# Side-chain replacements in a minibinder against cingulin

Target, cingulin from Streptococcus (possibly a single domain): MEKLDDLQRALRKKQLELEQLEDDYYNHSNSISEQFCELDSRRSELEALLQETYEATNYSLRQDDVINEESFHLMNQIIESFQIELDTEYDNERRNLLDLEEERKQTYVKERYAIEQTLEEIQKEKRQL

Starting binder, 67 residues: MSIREFFSALFRYEFYEYGSPEGLEEFIEEYFTEETYDEFIEDGKENGDEEVAKVLWRALKERLEER

Modelled complex:
């Protein structure tokens, strides 16, 4: 009787731990998803900034008597290098988020397996009574 | 700070430090100074066109301030 009560309490405790693990993983997954959305939004805003800056610079250069073909070539090279740098920084941060997501998934799988093994052990002990 | 270094600082700010409206204002105040303008223009002279650098600076500043 006392042994069975102990096993039943241990079972309920591990079941609650499993539920908490699932809730924590769900919440973390949503948080990471939001960070991906935020990253994409920031990229889009910076790309719009670059395009608007290019258009404004291009218009102003066409108003200037001293501007020649070399000036437009230089402007295009500068804007292109900014786009490359933007892509690089975006890729770095996206990789960081993907690594975080994979780390959380691996931790979750490992912890879930450990809890499930403990639940199985408790059930086995209960059957032996 | 060269033109390229200036944009690198802006991109790192937006991607790594979480630009907020208040943070963007602080970036503008810190990085759109007379000293950075002079360095930006000198870089433009060294790369072949001072006027391109001036126009680019103005256009960038105006676009950032409108955000």
């Amino acid at each position: 009787m006392e042994k069975l009560d102990d096993l039943q309490r241990a079972l309920r405790k591990k079941q609650l731990e499993l539920e908490q693990l699932e809730d924590d993983y769900y919440n973390h997954s949503n948080s990471i998803s939001e960070q991906f959305c935020e990253l994409d939004s920031r990229r889009s805003e910076l790309e719009a900034l670059l395009q608007e800056t290019y258009e404004a610079t291009n218009y102003s250069l066409r108003q200037d008597d001293v501007i020649n073909e070399e000036s437009f070539h230089l402007m295009n090279q500068i804007i292109e290098s900014f786009q490359i740098e933007l892509d690089t920084e975006y890729d770095n941060e996206r990789r960081n988020l993907l690594d975080l997501e994979e780390e959380r998934k691996q931790t979750y799988v490992k912890e879930r397996y450990a809890i499930e093994q403990t639940l199985e052990e408790i059930q086995k002990e209960k059957r032996q009574l | 700070m060269s033109i390229r270094e200036f944009f690198s600082a802006l991109f790192r700010y937006e991607f790594y430090e979480y630009g907020s409206p208040e943070g963007l204002e602080e970036f503008i105040e810190e990085y759109f100074t007379e000293e950075t303008y002079d360095e930006f223009i000198e870089d433009g002279k060294e790369n072949g066109d001072e006027e391109v650098a001036k126009v680019l600076w103005r256009a960038l500043k105006e676009r950032l301030e409108e955000r």

The site is a long helical surface. Binder helix 1 lies against target L46, F82 and L86, beside the acidic E85, E89 and E93. Binder helix 4 covers a stretch that includes target L49, T57, L61, M75 and I78. All structures and outcomes here are computed predictions, with no experiment behind them.

Design 1. A quick pass on R67->L predicts that it hurts binding. The binder's last residue, a loop arginine, forms a salt bridge with target E45, which leucine cannot do. Losing that charge pair may be the cause, but the new complex is too uncertain to inspect. R67 stays.

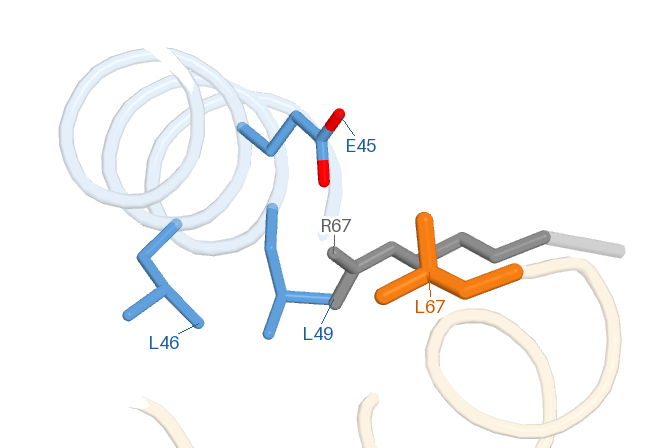
R67->L, with the old side chain in gray, the new one in orange, and target E45, L46 and L49 in blue. Each close-up shows one of several predicted models, with close polar atoms joined by dashes; the description keeps to bonds found in a majority of the models.

Design 2. Modelling suggests that S8->R, in helix 1, has little effect on recognition of the target. A hydrogen bond to target E85 becomes a salt bridge, while binder I3 loses contact with target I78. Arginine suits this acidic edge chemically, yet brings no evident advantage and is not kept.

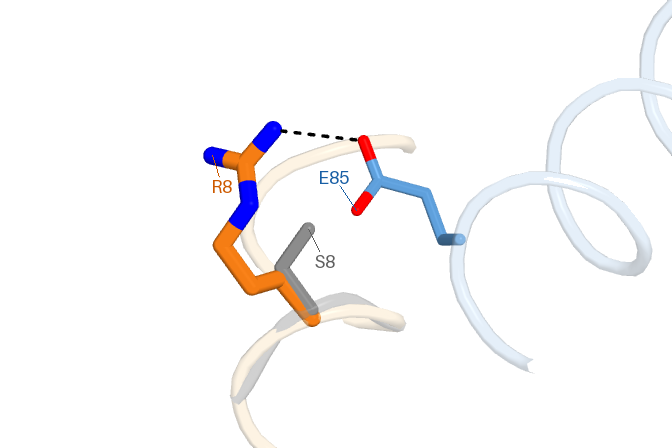
S8->R beside target E85.

Design 3. Against the running best, the E17->S variant ranks about equally for predicted binding. This helix 1 glutamate has no stable partner, and serine only grazes target R42, as one might expect of a peripheral position. Binder R4 picks up a salt bridge to target E85 without apparent benefit. The starting design stands.

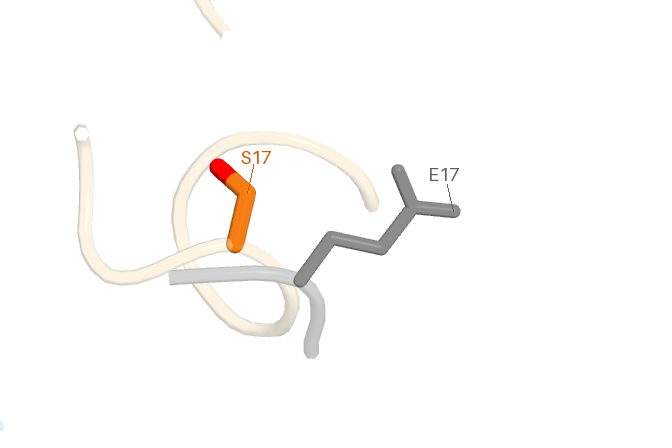
E17->S, with no target residue near enough to draw.

Design 4. Predicted binding after L60->I with R67->N is reduced. In the running best, L60 on helix 4 rests against target L49, and binder R67 pairs with target E45. The variant cannot be placed reliably. Design 1 makes the lost arginine a suspect, but isoleucine may contribute too, and both replacements are dropped.

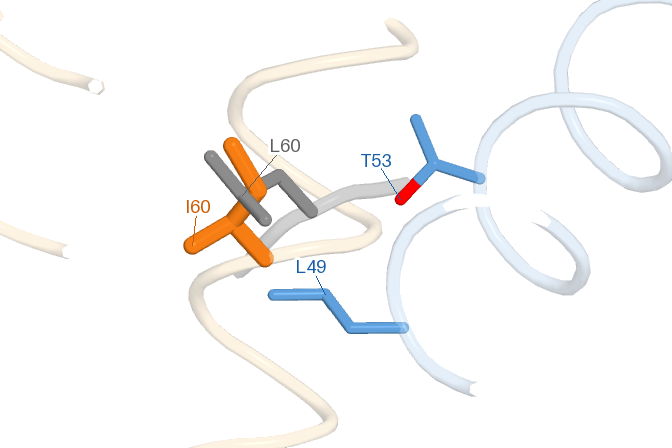
L60->I near target L49 and T53.

Design 5. My read on L56->T is a probable loss in predicted affinity. This helix 4 leucine sits against target I78 and F82, and with threonine no dependable binding arrangement emerges. A shorter, polar side chain, less favorable in a helix, presumably serves that hydrophobic patch poorly. Leucine stays.

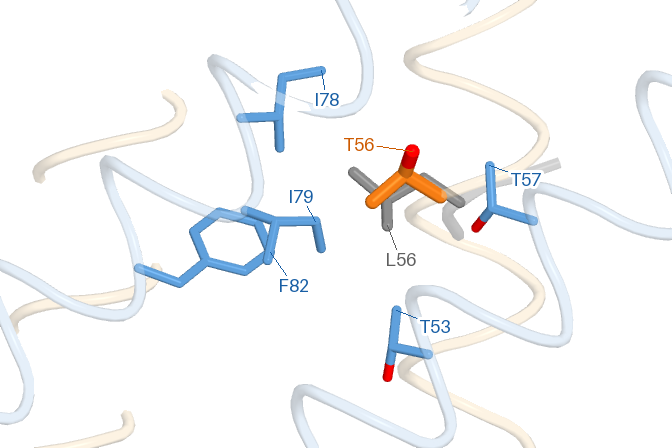
L56->T among target T53, T57, I78, I79 and F82.

Design 6. At a first pass, Y16->W looks neutral for modelled binding. The helix 1 tyrosine hydrogen-bonds to target E89 and leans on E93; tryptophan keeps only the latter contact. Either the hydrogen bond is worth little, or a new salt bridge from binder R4 to target E85 offsets it. The replacement is set aside.

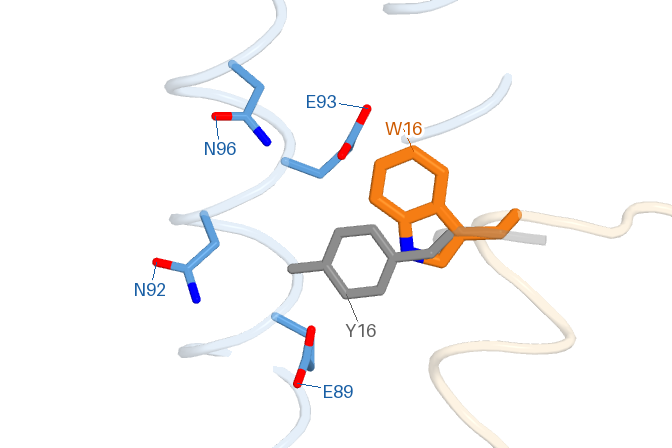
Y16->W with target E89, N92, E93 and N96.

Design 7. The model suggests that Y18->L leaves recognition much as it is. Both side chains reach from the loop after helix 1 to lie against target R42, so the ring appears dispensable. Elsewhere, binder R4 pairs with target E85, while binder I3 and V55 let go of target I78 and S60, respectively. Tyrosine is retained.

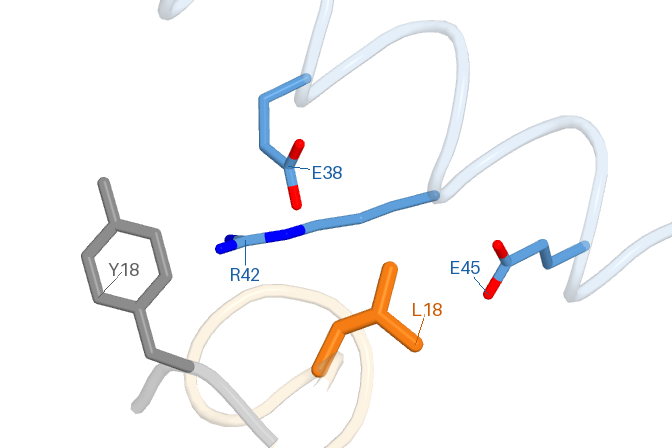
Y18->L near target E38, R42 and E45, with the old binder superimposed on the new pose.

Design 8. Benchmarked against the running best, L56->F ranks higher for predicted binding. Where leucine touches target I78 and F82, phenylalanine spans T53, M75 and I78, plausibly filling the space between the target helices more fully. Helix 1 also adjusts: binder R4 pairs with target E85, binder F7 trades target L50 for I78, and binder I3 loses its packing. This becomes the running best.

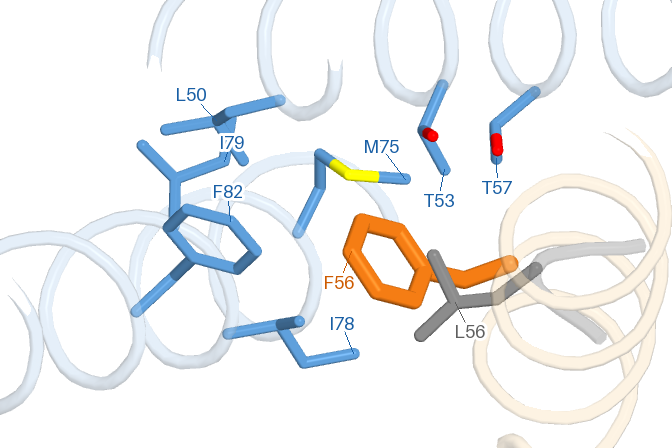
L56->F among target T53, M75, I78, F82 and their neighbors.

Design 9. Computed binding after S8->Y appears reduced. In the running best, this serine now hydrogen-bonds to target E89. Tyrosine merely rests against that glutamate, and binder R12 loses its own contact with it. Since arginine is tolerated in design 2, bulk alone is an unlikely explanation; an uncharged ring may suit the acidic edge less well. Serine stays.

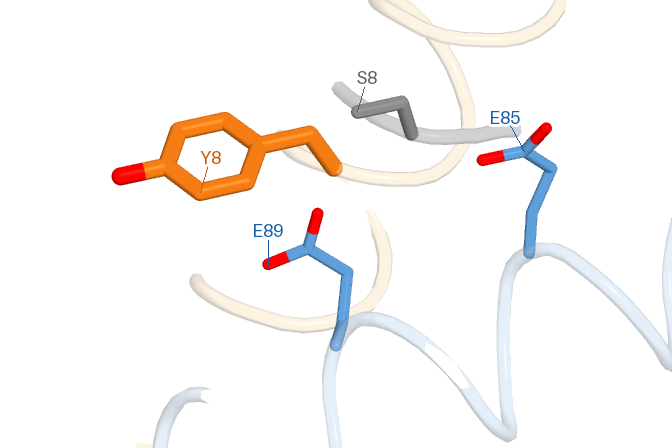
S8->Y beside target E85 and E89.

Design 10. I read Y16->N as probably making no real difference to predicted affinity. Tyrosine lies against target E93, whereas asparagine only brushes E89 and E93. With both larger and smaller residues tolerated, binder position 16 seems to carry little of the interface. The running best is unchanged.

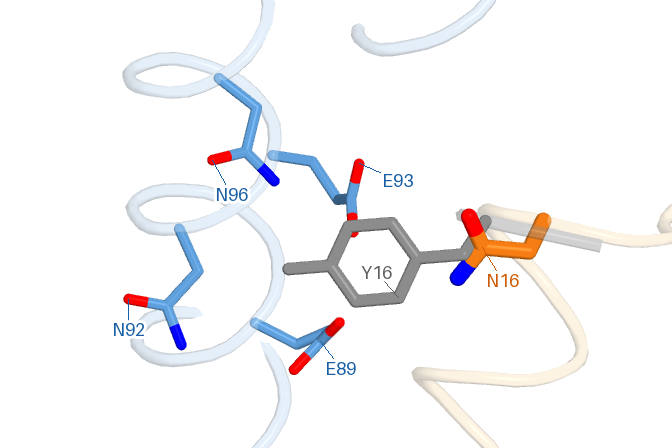
Y16->N with target E89, N92, E93 and N96.

Design 11. A quick look at N47->L finds predicted binding about the same. The helix 3 asparagine scarcely reaches target H73, while leucine settles against target L74. That is a reasonable hydrophobic pairing, but perhaps too near the rim to matter, and it is not carried forward.

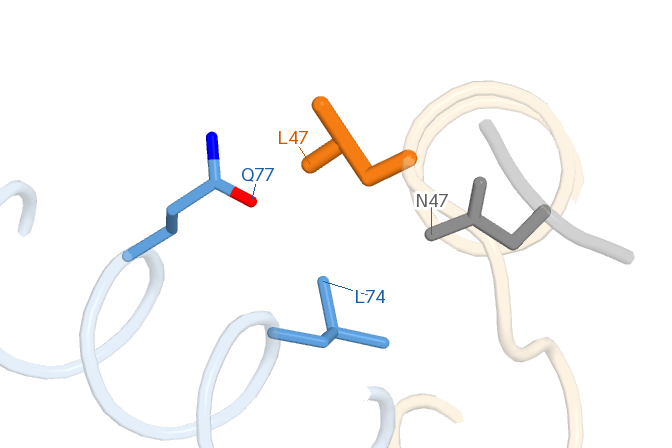
N47->L near target L74 and Q77, with the old binder superimposed on the new pose.

Design 12. Modelling suggests that F11->A with E17->S enhances recognition. On helix 1, F11 contacts target L46, F82, E85, L86 and E89; alanine keeps only E89. However, binder L10, E14 and N47 gain packing against target F82, R42 and L74, respectively, so removing the ring may let the binder seat better. Position 17 has no stable contact either way, and its neutrality in design 3 points toward the alanine, though that is not tested alone. Both replacements are kept.

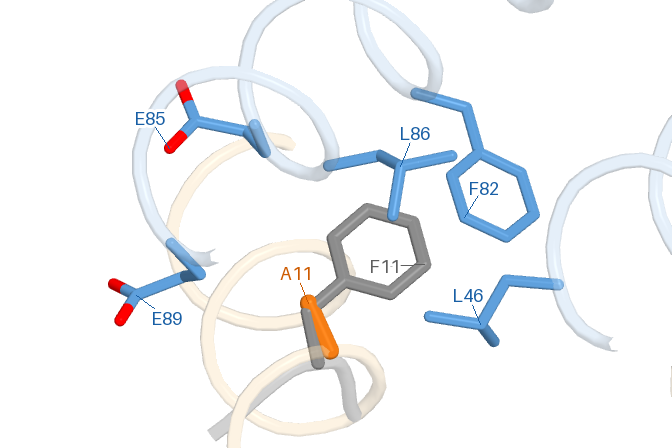
F11->A facing target L46, F82, E85, L86 and E89.

Design 13. Set against the new running best, F56->L ranks about level for predicted binding. Leucine holds target I78 and I79 but gives up T53 and T57. Binder I3 regains target I78, while binder F15, Y16 and N47 shed contacts. The ring's advantage in design 8 therefore seems to depend on the surrounding sequence. Phenylalanine stays.

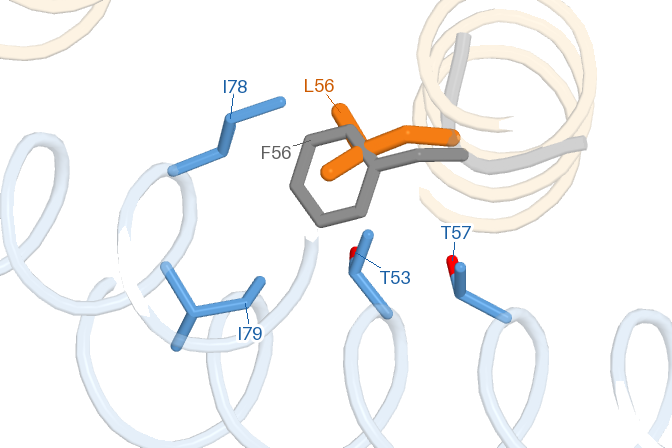
F56->L among target T53, T57, I78 and I79.

Design 14. Predicted binding after F7->A is improved. Alanine on helix 1 keeps the contacts with target F82 and E85 and gives up I78 and S81. Its neighbors step in: binder I3 meets target I78, F6 meets target F82, and L10 meets target L46. Again I suspect a better-seated helix, even though binder S8 loses its hydrogen bond and binder F15 and N47 lose some packing. The alanine is carried forward.

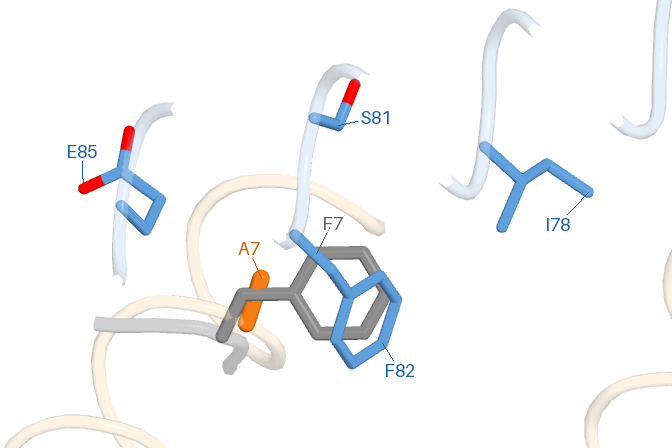
F7->A facing target I78, S81, F82 and E85.

Design 15. My reading of L10->F with D49->I is a likely loss in computed affinity. On helix 1, phenylalanine adds target L49 to the leucine's partners, L46 and F82. In the loop before helix 4, isoleucine keeps target L74 and adds I78. Binder A11 gains target E85, while binder V52 loses target L74. These contacts do not explain the decline or show which replacement causes it. Neither is kept.

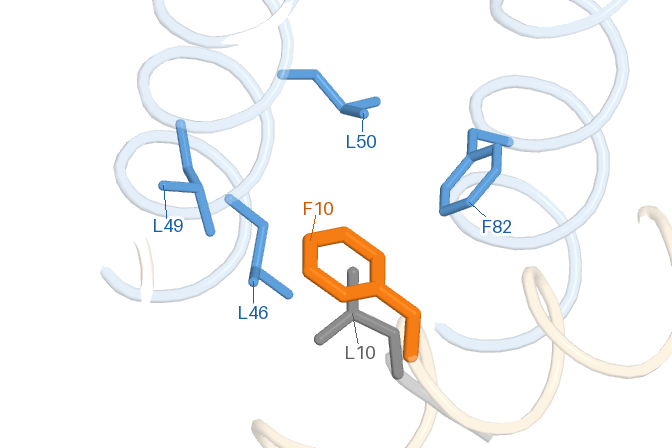
L10->F among target L46, L49, L50 and F82.

Design 16. On a quick pass, L64->H seems neutral for predicted binding. Near the end of helix 4, histidine rests against target L49, which leucine hardly reaches. Binder L60 and R63 gain packing, but binder R67 loses a hydrogen bond to the backbone of target E45 and approaches the like-charged target R42. These effects may cancel, and leucine stays.

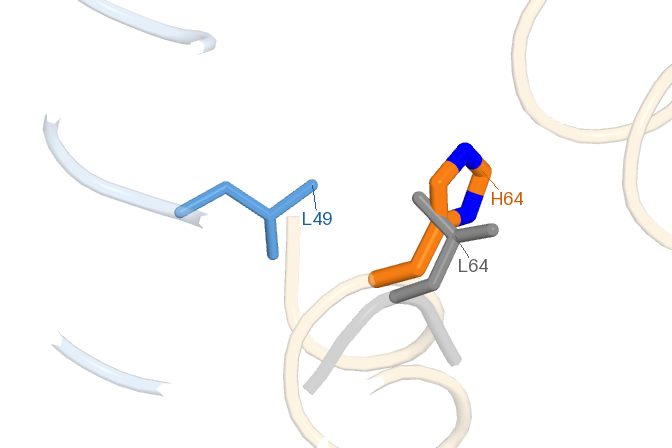
L64->H beside target L49.

The overall best is design 14, which carries F7->A, F11->A, E17->S and L56->F and ranks far above the start for predicted binding, with a confidently modelled interface.

Its sequence: MSIREFASALARYEFYSYGSPEGLEEFIEEYFTEETYDEFIEDGKENGDEEVAKVFWRALKERLEER

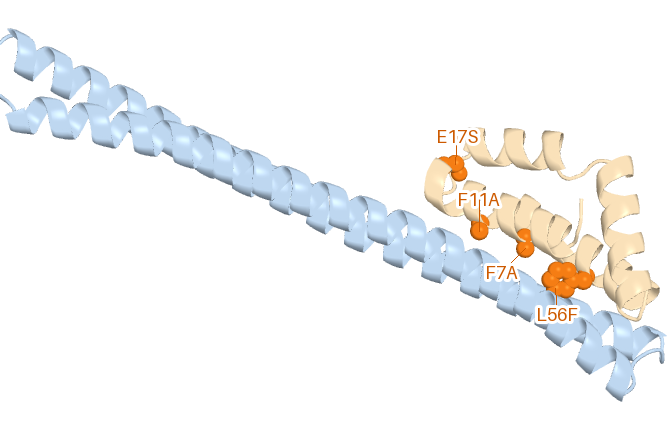
The final complex, with the target in pale blue, the binder in pale orange, and side chains that differ from the start as orange spheres.

For this target, the predictions favor two helices sharing a hydrophobic surface around target F82. Helix 1 does best with small side chains at 7 and 11, surrounded by larger hydrophobic ones: I3 on target I78, F6 and L10 on target F82, and F15 among target L39, L86 and Y90. On helix 4, position 56 calls for a substantial hydrophobic residue, with phenylalanine matching or beating leucine. Binder V52, V55 and L60 extend that packing, though none is tested alone. At the acidic edges, the predictions favor keeping binder R67 near target E45 and accept serine or arginine at binder position 8, while the replacements tried singly at 16, 17, 18, 47 and 64 matter little.

They disfavor threonine at 56, tyrosine at 8, leucine at 67, and the pairs L60->I with R67->N and L10->F with D49->I. Extra contacts are an unreliable guide here: a smaller side chain can improve predicted binding, apparently by letting its neighbors reach the target.